Engineer: A phenylalanine sits where a helix gives way to a loop on our target, the probable GTP-binding protein EngB from Francisella tularensis subsp. holarctica. The binder is a 79-residue minibinder.

Target sequence: MNYSKAKYIMGAAKVSQLPEDTGVEVAFAGRSNAGKSSALNTLTDQKGLARVSKTPGRTQLINLFDLGNNNRLVDLPGYGYAKVSESIKRQWQSEMENYLTSRKCLNGIVLLVDSRHELKEFDSLMIEMAISFDLNLHILLTKADKLNNKERAQANRMIESFLKTFVSTDKISYQLFSSLTKMGLDKFKEKLDTWYQ

Starting binder: MDDVEYYLKFFSDHPPGGFETILEFFRKVYKGEITAEEIKRIIEALAKRFAKSDDDDDKHLLLRMIRQLIEIVEYLEKQ

Here is the predicted structure of the unmutated complex.
């Protein structure tokens, strides 16, 4: 897959507004400060790609990017914004849940988790959803350049410990990642290539 | 609340969309609070909903849940 050809298609507020449910979609999810924008820019080798999703009025949308061959990259709205009411937050969660459960061409989720922190409630919820609804999930433990070897091992053990509380996690994978140094970028692309057509 | 009959009624009567109830159910499954035989009863209820449904989105979600529960039953029966 040539990710550098990624091109913005549209933003949708609701699943019902998405294009025809064919081909393959891979969705990116994460807290607003987990490094999702940097990961998207690094993956696509486009410094401005994530800026399209951060345009005022688009930060609450499902933003779609074309990869060619009926493959799409989906930038889900970030969560954890302190500026929104609880009812708006619940609406965002409901539409994201609807996307993850109803979109047939969705073949995988990339979850951005800051490697320096413990799993947040929403991160755990995304993993539980993926397992419960039989979705492929790949966890990027971001900002790994900020960690020494002991801290990197601890971040991996955190994910391992959480995953062993489940009966089956064969569709769940994880890796260390750094947008700054491009640590893990090739491995990440190899994983994504297995999900796209 | 932890009653398998509650979940059988929920999955029989509700469209798949009570997200919090669905996650609560799966958490109980993962904790071993619901037996393989009880899970098979839930699978049967979901399969009946699938056969009756004319909604492609409902069918899609029901299939994903059934597949996951079948995998869990297979895992539990190999223990």

Analyst: That phenylalanine is the target's F133. Every structure and binding effect here is a prediction, with nothing made or measured. The starting binder has no reliable placement on the target.

Engineer: What does R27->F do, in the binder's second helix?

Analyst: R27 has no defined partner yet. The mutant ranks worse and is also unplaced, so contacts cannot explain the result.

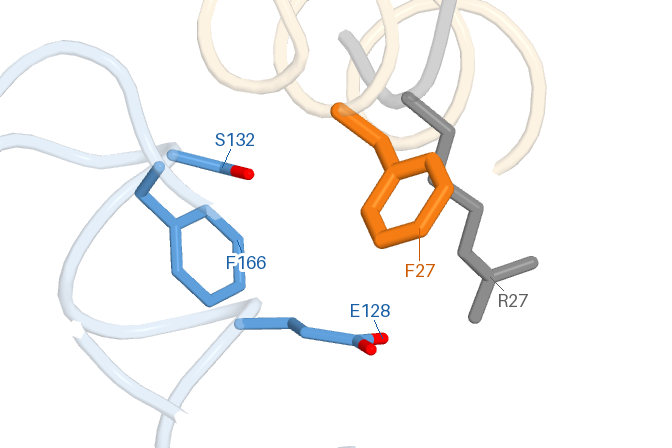
R27->F near target E128, S132 and F166, with the old side chain gray, the new one orange and target residues blue. Throughout, dashed lines are the polar contacts of just the one model drawn; the text counts only contacts that most of the models share.

Engineer: And L23->I, in the same helix?

Analyst: L23 likewise has no known contacts. The predicted effect is negative, again without a dependable pose. Isoleucine's branch near the backbone may suit the helix less well.

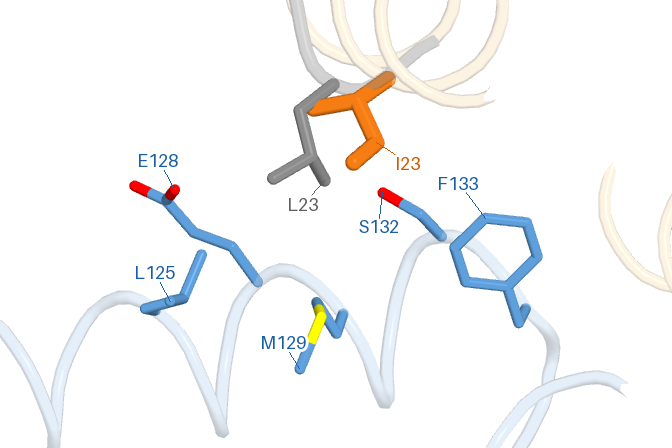
L23->I with target L125, E128, M129, S132 and F133.

Engineer: What about M65->L, in the fourth helix?

Analyst: M65 has no assignable neighbors on the target. This mutant comes out far ahead in the prediction and becomes the parent sequence. The binder now docks, with L65 against target F133. Leucine may help this early design settle on the ring, though that contact alone hardly explains so large a gain.

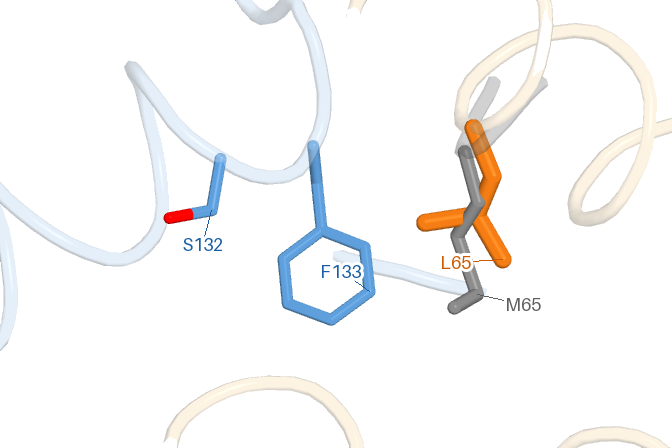
M65->L beside target S132 and F133.

Engineer: How does L23->Y fare?

Analyst: In the docked parent, L23 lies against target M129 and F133. The mutant ranks far worse and loses its defined pose. A large ring with a hydroxyl probably cannot fit this nonpolar spot.

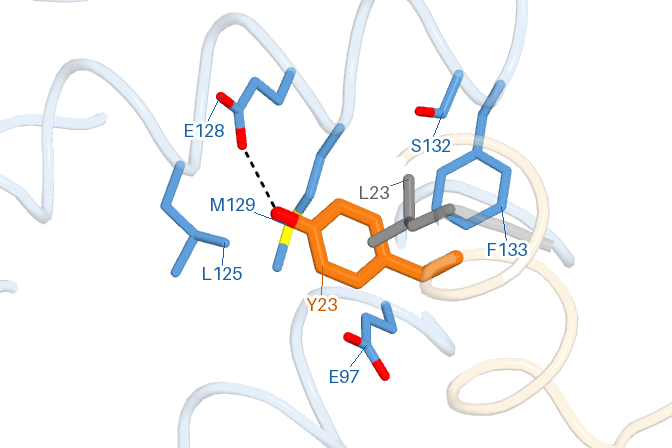
L23->Y among target E97, L125, E128, M129, S132 and F133.

Engineer: What happens with F26->H?

Analyst: F26 rests on target S132. Histidine scores far below it, and the placement becomes uncertain. Although serine is polar, this position seems to need a nonpolar side chain, perhaps also to support the binder's fold.

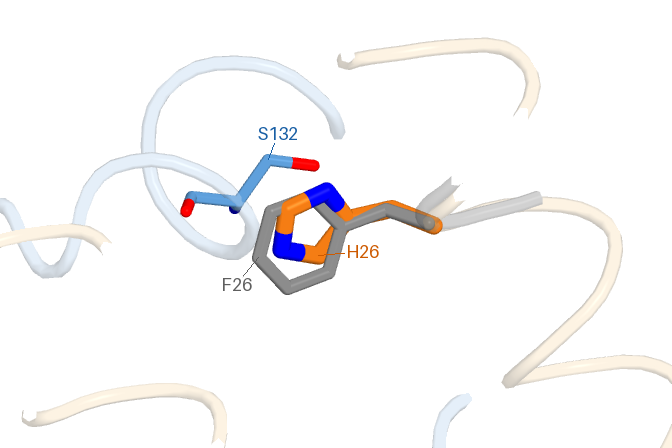
F26->H next to target S132.

Engineer: And R64->Q?

Analyst: R64 hydrogen-bonds to the target backbone at L100 and F133, and lies along F133 and L135. The predicted effect is strongly negative, with no reliable complex left. Glutamine is shorter and neutral, so it probably cannot reach and hold those backbone oxygens as arginine does.

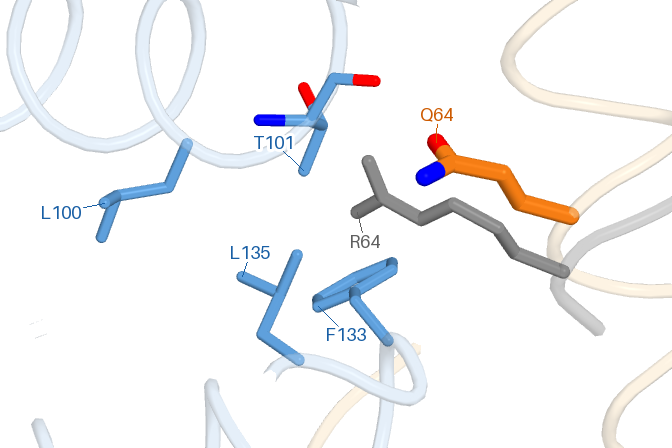
R64->Q with target L100, T101, F133 and L135.

Engineer: What does Y30->H change?

Analyst: Y30 hydrogen-bonds to target S132 and touches F166 and V167. The mutant ranks better and takes over as the parent sequence. H30 keeps the F166 contact and hydrogen-bonds to the V167 backbone. Elsewhere, binder L61 meets target T101, Q68 meets I131, and L76 meets V167. A compact polar ring may let the binder sit closer.

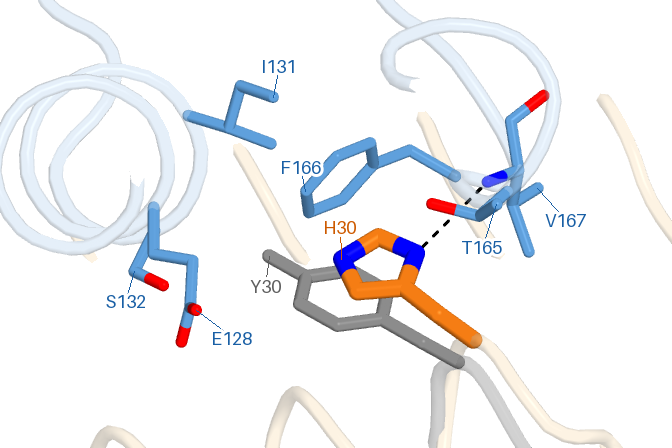
Y30->H with target E128, I131, S132, T165, F166 and V167.

Engineer: How about Y75->V?

Analyst: Y75 leans on target V167. Valine comes out ahead in the prediction and is carried forward. It still touches V167, while binder R64 gains a hydrogen bond to the F133 backbone and binder E71 is no longer close to the like-charged target D134. The smaller side chain may allow a more comfortable seating.

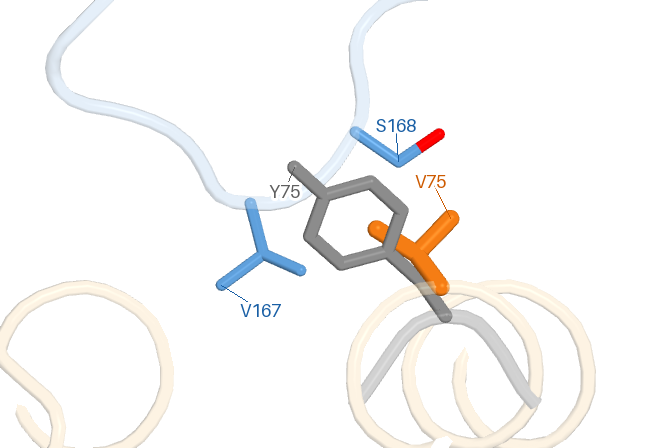
Y75->V beside target V167 and S168.

Engineer: Does D56->E matter?

Analyst: D56 only grazes target K104. The mutant scores level with the parent sequence, which stays. Glutamate also just brushes the lysine, so the extra length apparently adds nothing.

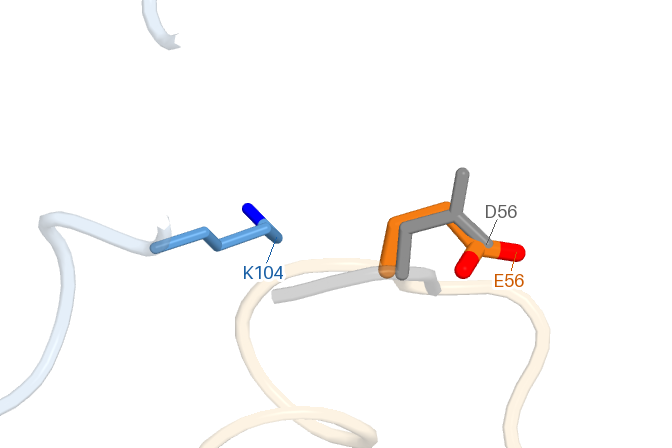
D56->E near target K104.

Engineer: What about I22->Y?

Analyst: I22 sits against target F133. The mutant ranks worse. Tyrosine keeps that contact, binder H30 picks up V167, and R64 trades a backbone hydrogen bond at target D134 for one at L100. The contacts give no clear cause, though the ring may be too bulky.

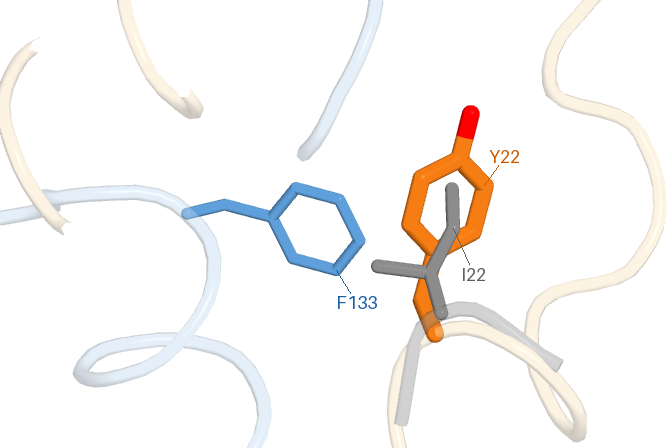
I22->Y beside target F133.

Engineer: And F26->E?

Analyst: F26 still covers target S132. This mutant falls far behind in the prediction and has no trustworthy pose. As with histidine, a nonpolar ring gives way to a polar group, here a charged one that is probably costly to bury.

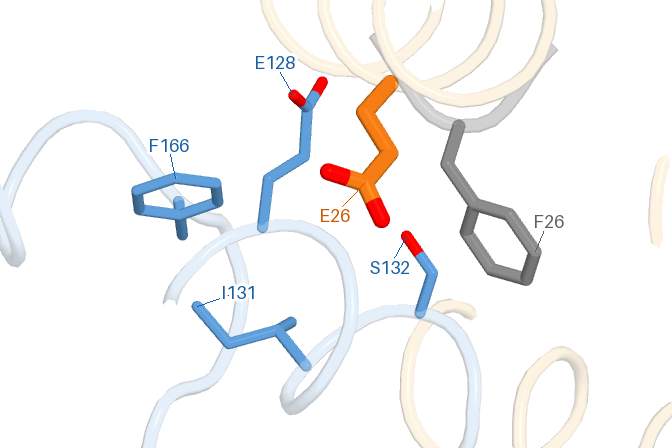
F26->E laid onto the earlier design's pose, with target E128, I131, S132 and F166.

Engineer: What does R27->L do?

Analyst: R27 now forms a salt bridge with target E128. Leucine scores far below it, and the docking is no longer dependable. Neither leucine nor the earlier phenylalanine can pair with an acid, which suggests that the positive charge matters.

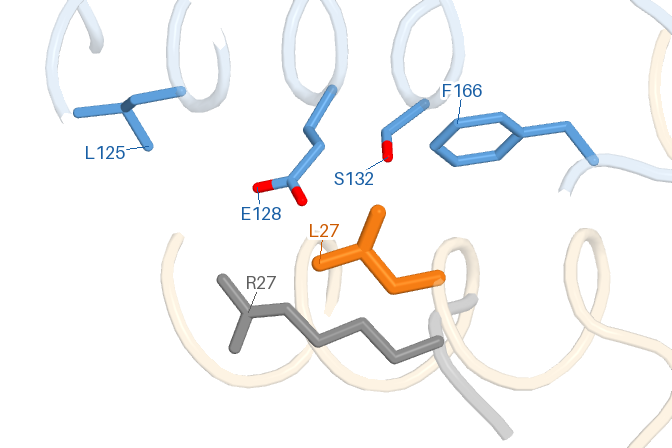
R27->L with target L125, E128, S132 and F166.

Engineer: How does H30->F compare?

Analyst: H30 touches target F166 and hydrogen-bonds to the V167 backbone. The mutant ranks far worse. Phenylalanine contacts I131, F166 and V167 but cannot make that bond. Binder R64 also shifts from the D134 backbone to L100, and Q68 touches D134. Both tyrosine and histidine offer a hydrogen bond here, so nonpolar contact alone seems insufficient.

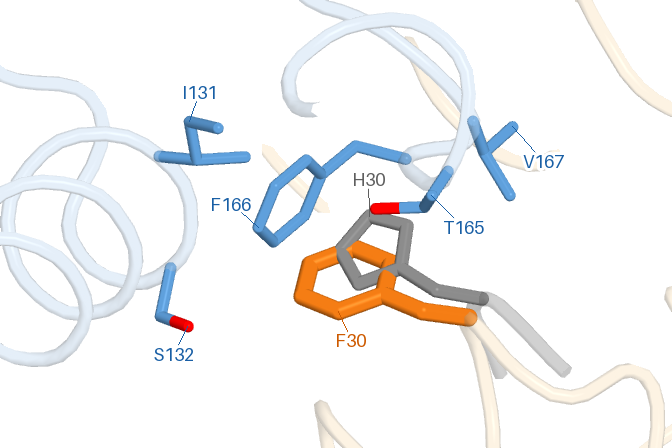
H30->F with target I131, S132, T165, F166 and V167.

Engineer: What about L65->M, restoring the starting residue?

Analyst: L65 lies against target F133. The predicted effect is neutral, and leucine stays. Methionine touches the same ring, although binder Q68 loses a hydrogen bond to the I131 backbone. Leucine's early advantage thus seems to depend on the surrounding sequence. With H30 and V75 present, either residue serves.

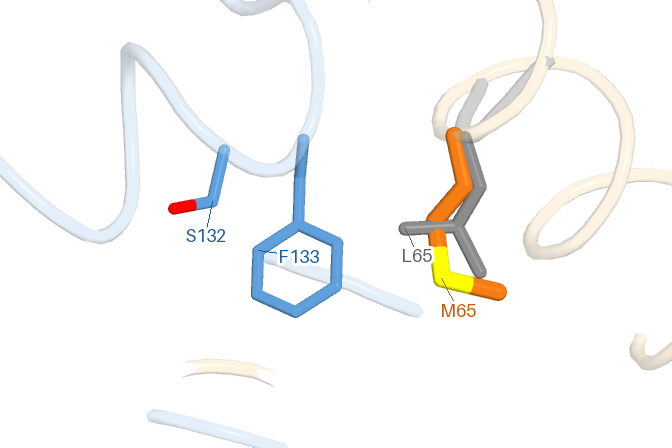
L65->M beside target S132 and F133.

Engineer: And F19->V?

Analyst: F19 spreads across target E97, T101, M129 and F133. The mutant scores above the parent sequence and replaces it. Valine gives up T101 but keeps the others. Binder R64 moves its hydrogen bond from the D134 backbone to L100, and E71 meets target D170. That R64 shift also appears in mutants that rank worse, so relief of crowding is a likelier reason.

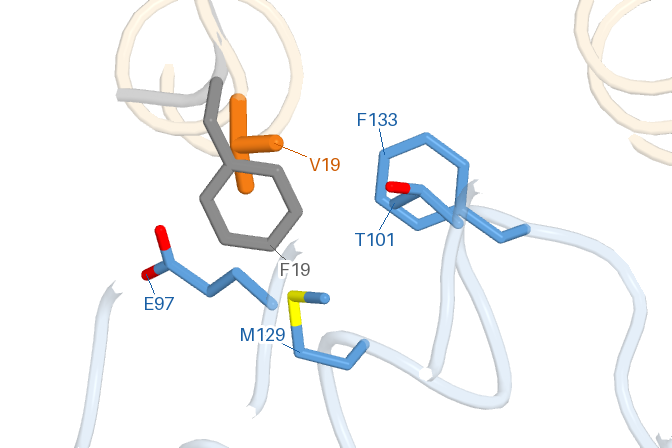
F19->V with target E97, T101, M129 and F133.

Engineer: What does D13->Q do, in the first helix?

Analyst: D13 has no lasting contact with the target. The ranking is essentially unchanged, and the mutation is not kept. Glutamine finds no partner either, as expected away from the interface.

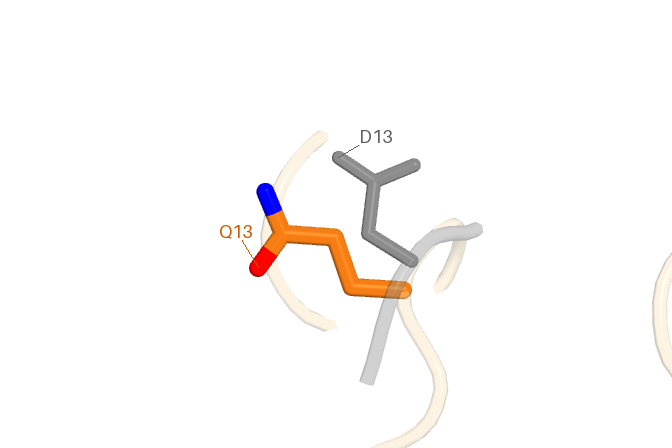
D13->Q, with no target residue close enough to draw.

Engineer: How does D56->E behave with V19 present?

Analyst: D56 remains at the fringe of target K104. The mutant comes out about even, so aspartate stays. E56 scarcely reaches the lysine, and binder E71 loses its D170 contact at no evident cost.

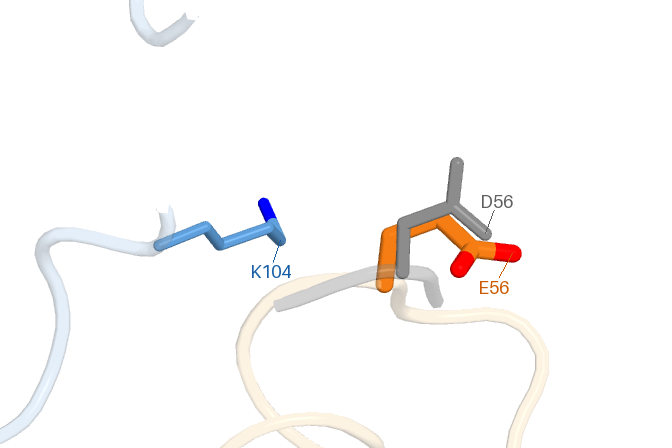
D56->E in the V19 background, near target K104.

Engineer: And I22->Y in this background?

Analyst: I22 still adjoins target F133. The predicted effect is negative. Tyrosine again touches the ring, and binder E71 loses D170, but that same loss is harmless with D56->E. A poor fit for tyrosine itself is more plausible.

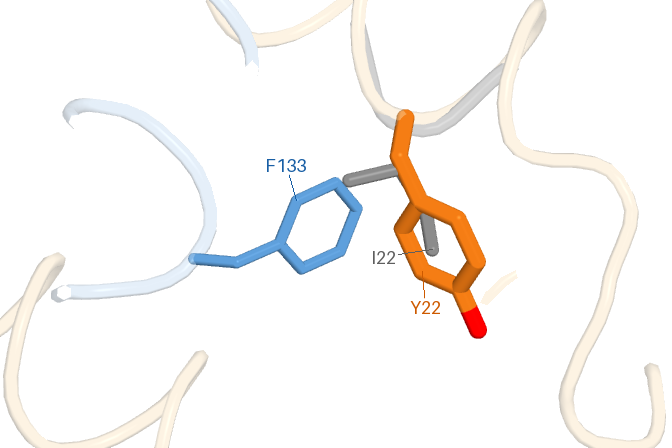
I22->Y in the V19 background, beside target F133.

Engineer: Which design is best overall?

Analyst: The one carrying F19->V/Y30->H/M65->L/Y75->V. It ranks far better than the start and has a confidently predicted interface.

Final binder: MDDVEYYLKFFSDHPPGGVETILEFFRKVHKGEITAEEIKRIIEALAKRFAKSDDDDDKHLLLRLIRQLIEIVEVLEKQ

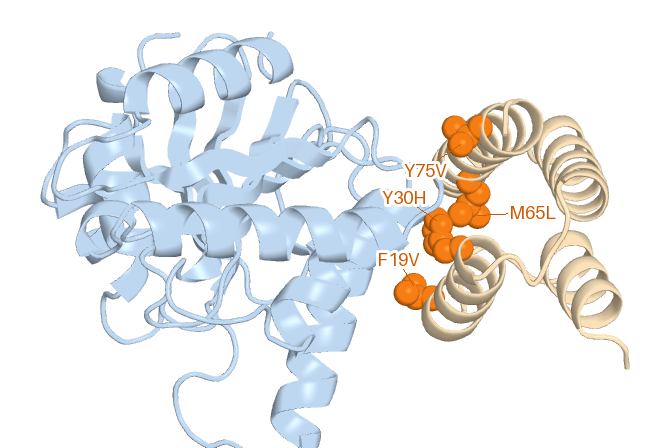
The whole final complex, with the target pale blue, the binder pale orange and the side chains that differ from the start as orange spheres.

Engineer: So what does this target want from a binder?

Analyst: The predictions favor aliphatic side chains around target F133 and M129: valine at binder position 19, isoleucine at 22, leucine at 23, and leucine or methionine at 65. They favor phenylalanine at 26 over target S132, and a small nonpolar residue at 75 against target V167.

The favored polar anchors are binder R27 for target E128, R64 for the backbone at L100, and H30 for the backbone at V167. Binder L61 on F133, I72 and L76 on V167, and the salt bridge from D57 to K104 also contribute contacts, though no mutant probes them. Positions 13 and 56 tolerate the changes tried.

The predictions argue against bulky rings at 19, 22, 23 and 75, polar replacements at 26, a ring that cannot hydrogen-bond at 30, and giving up the arginine at 27 or 64.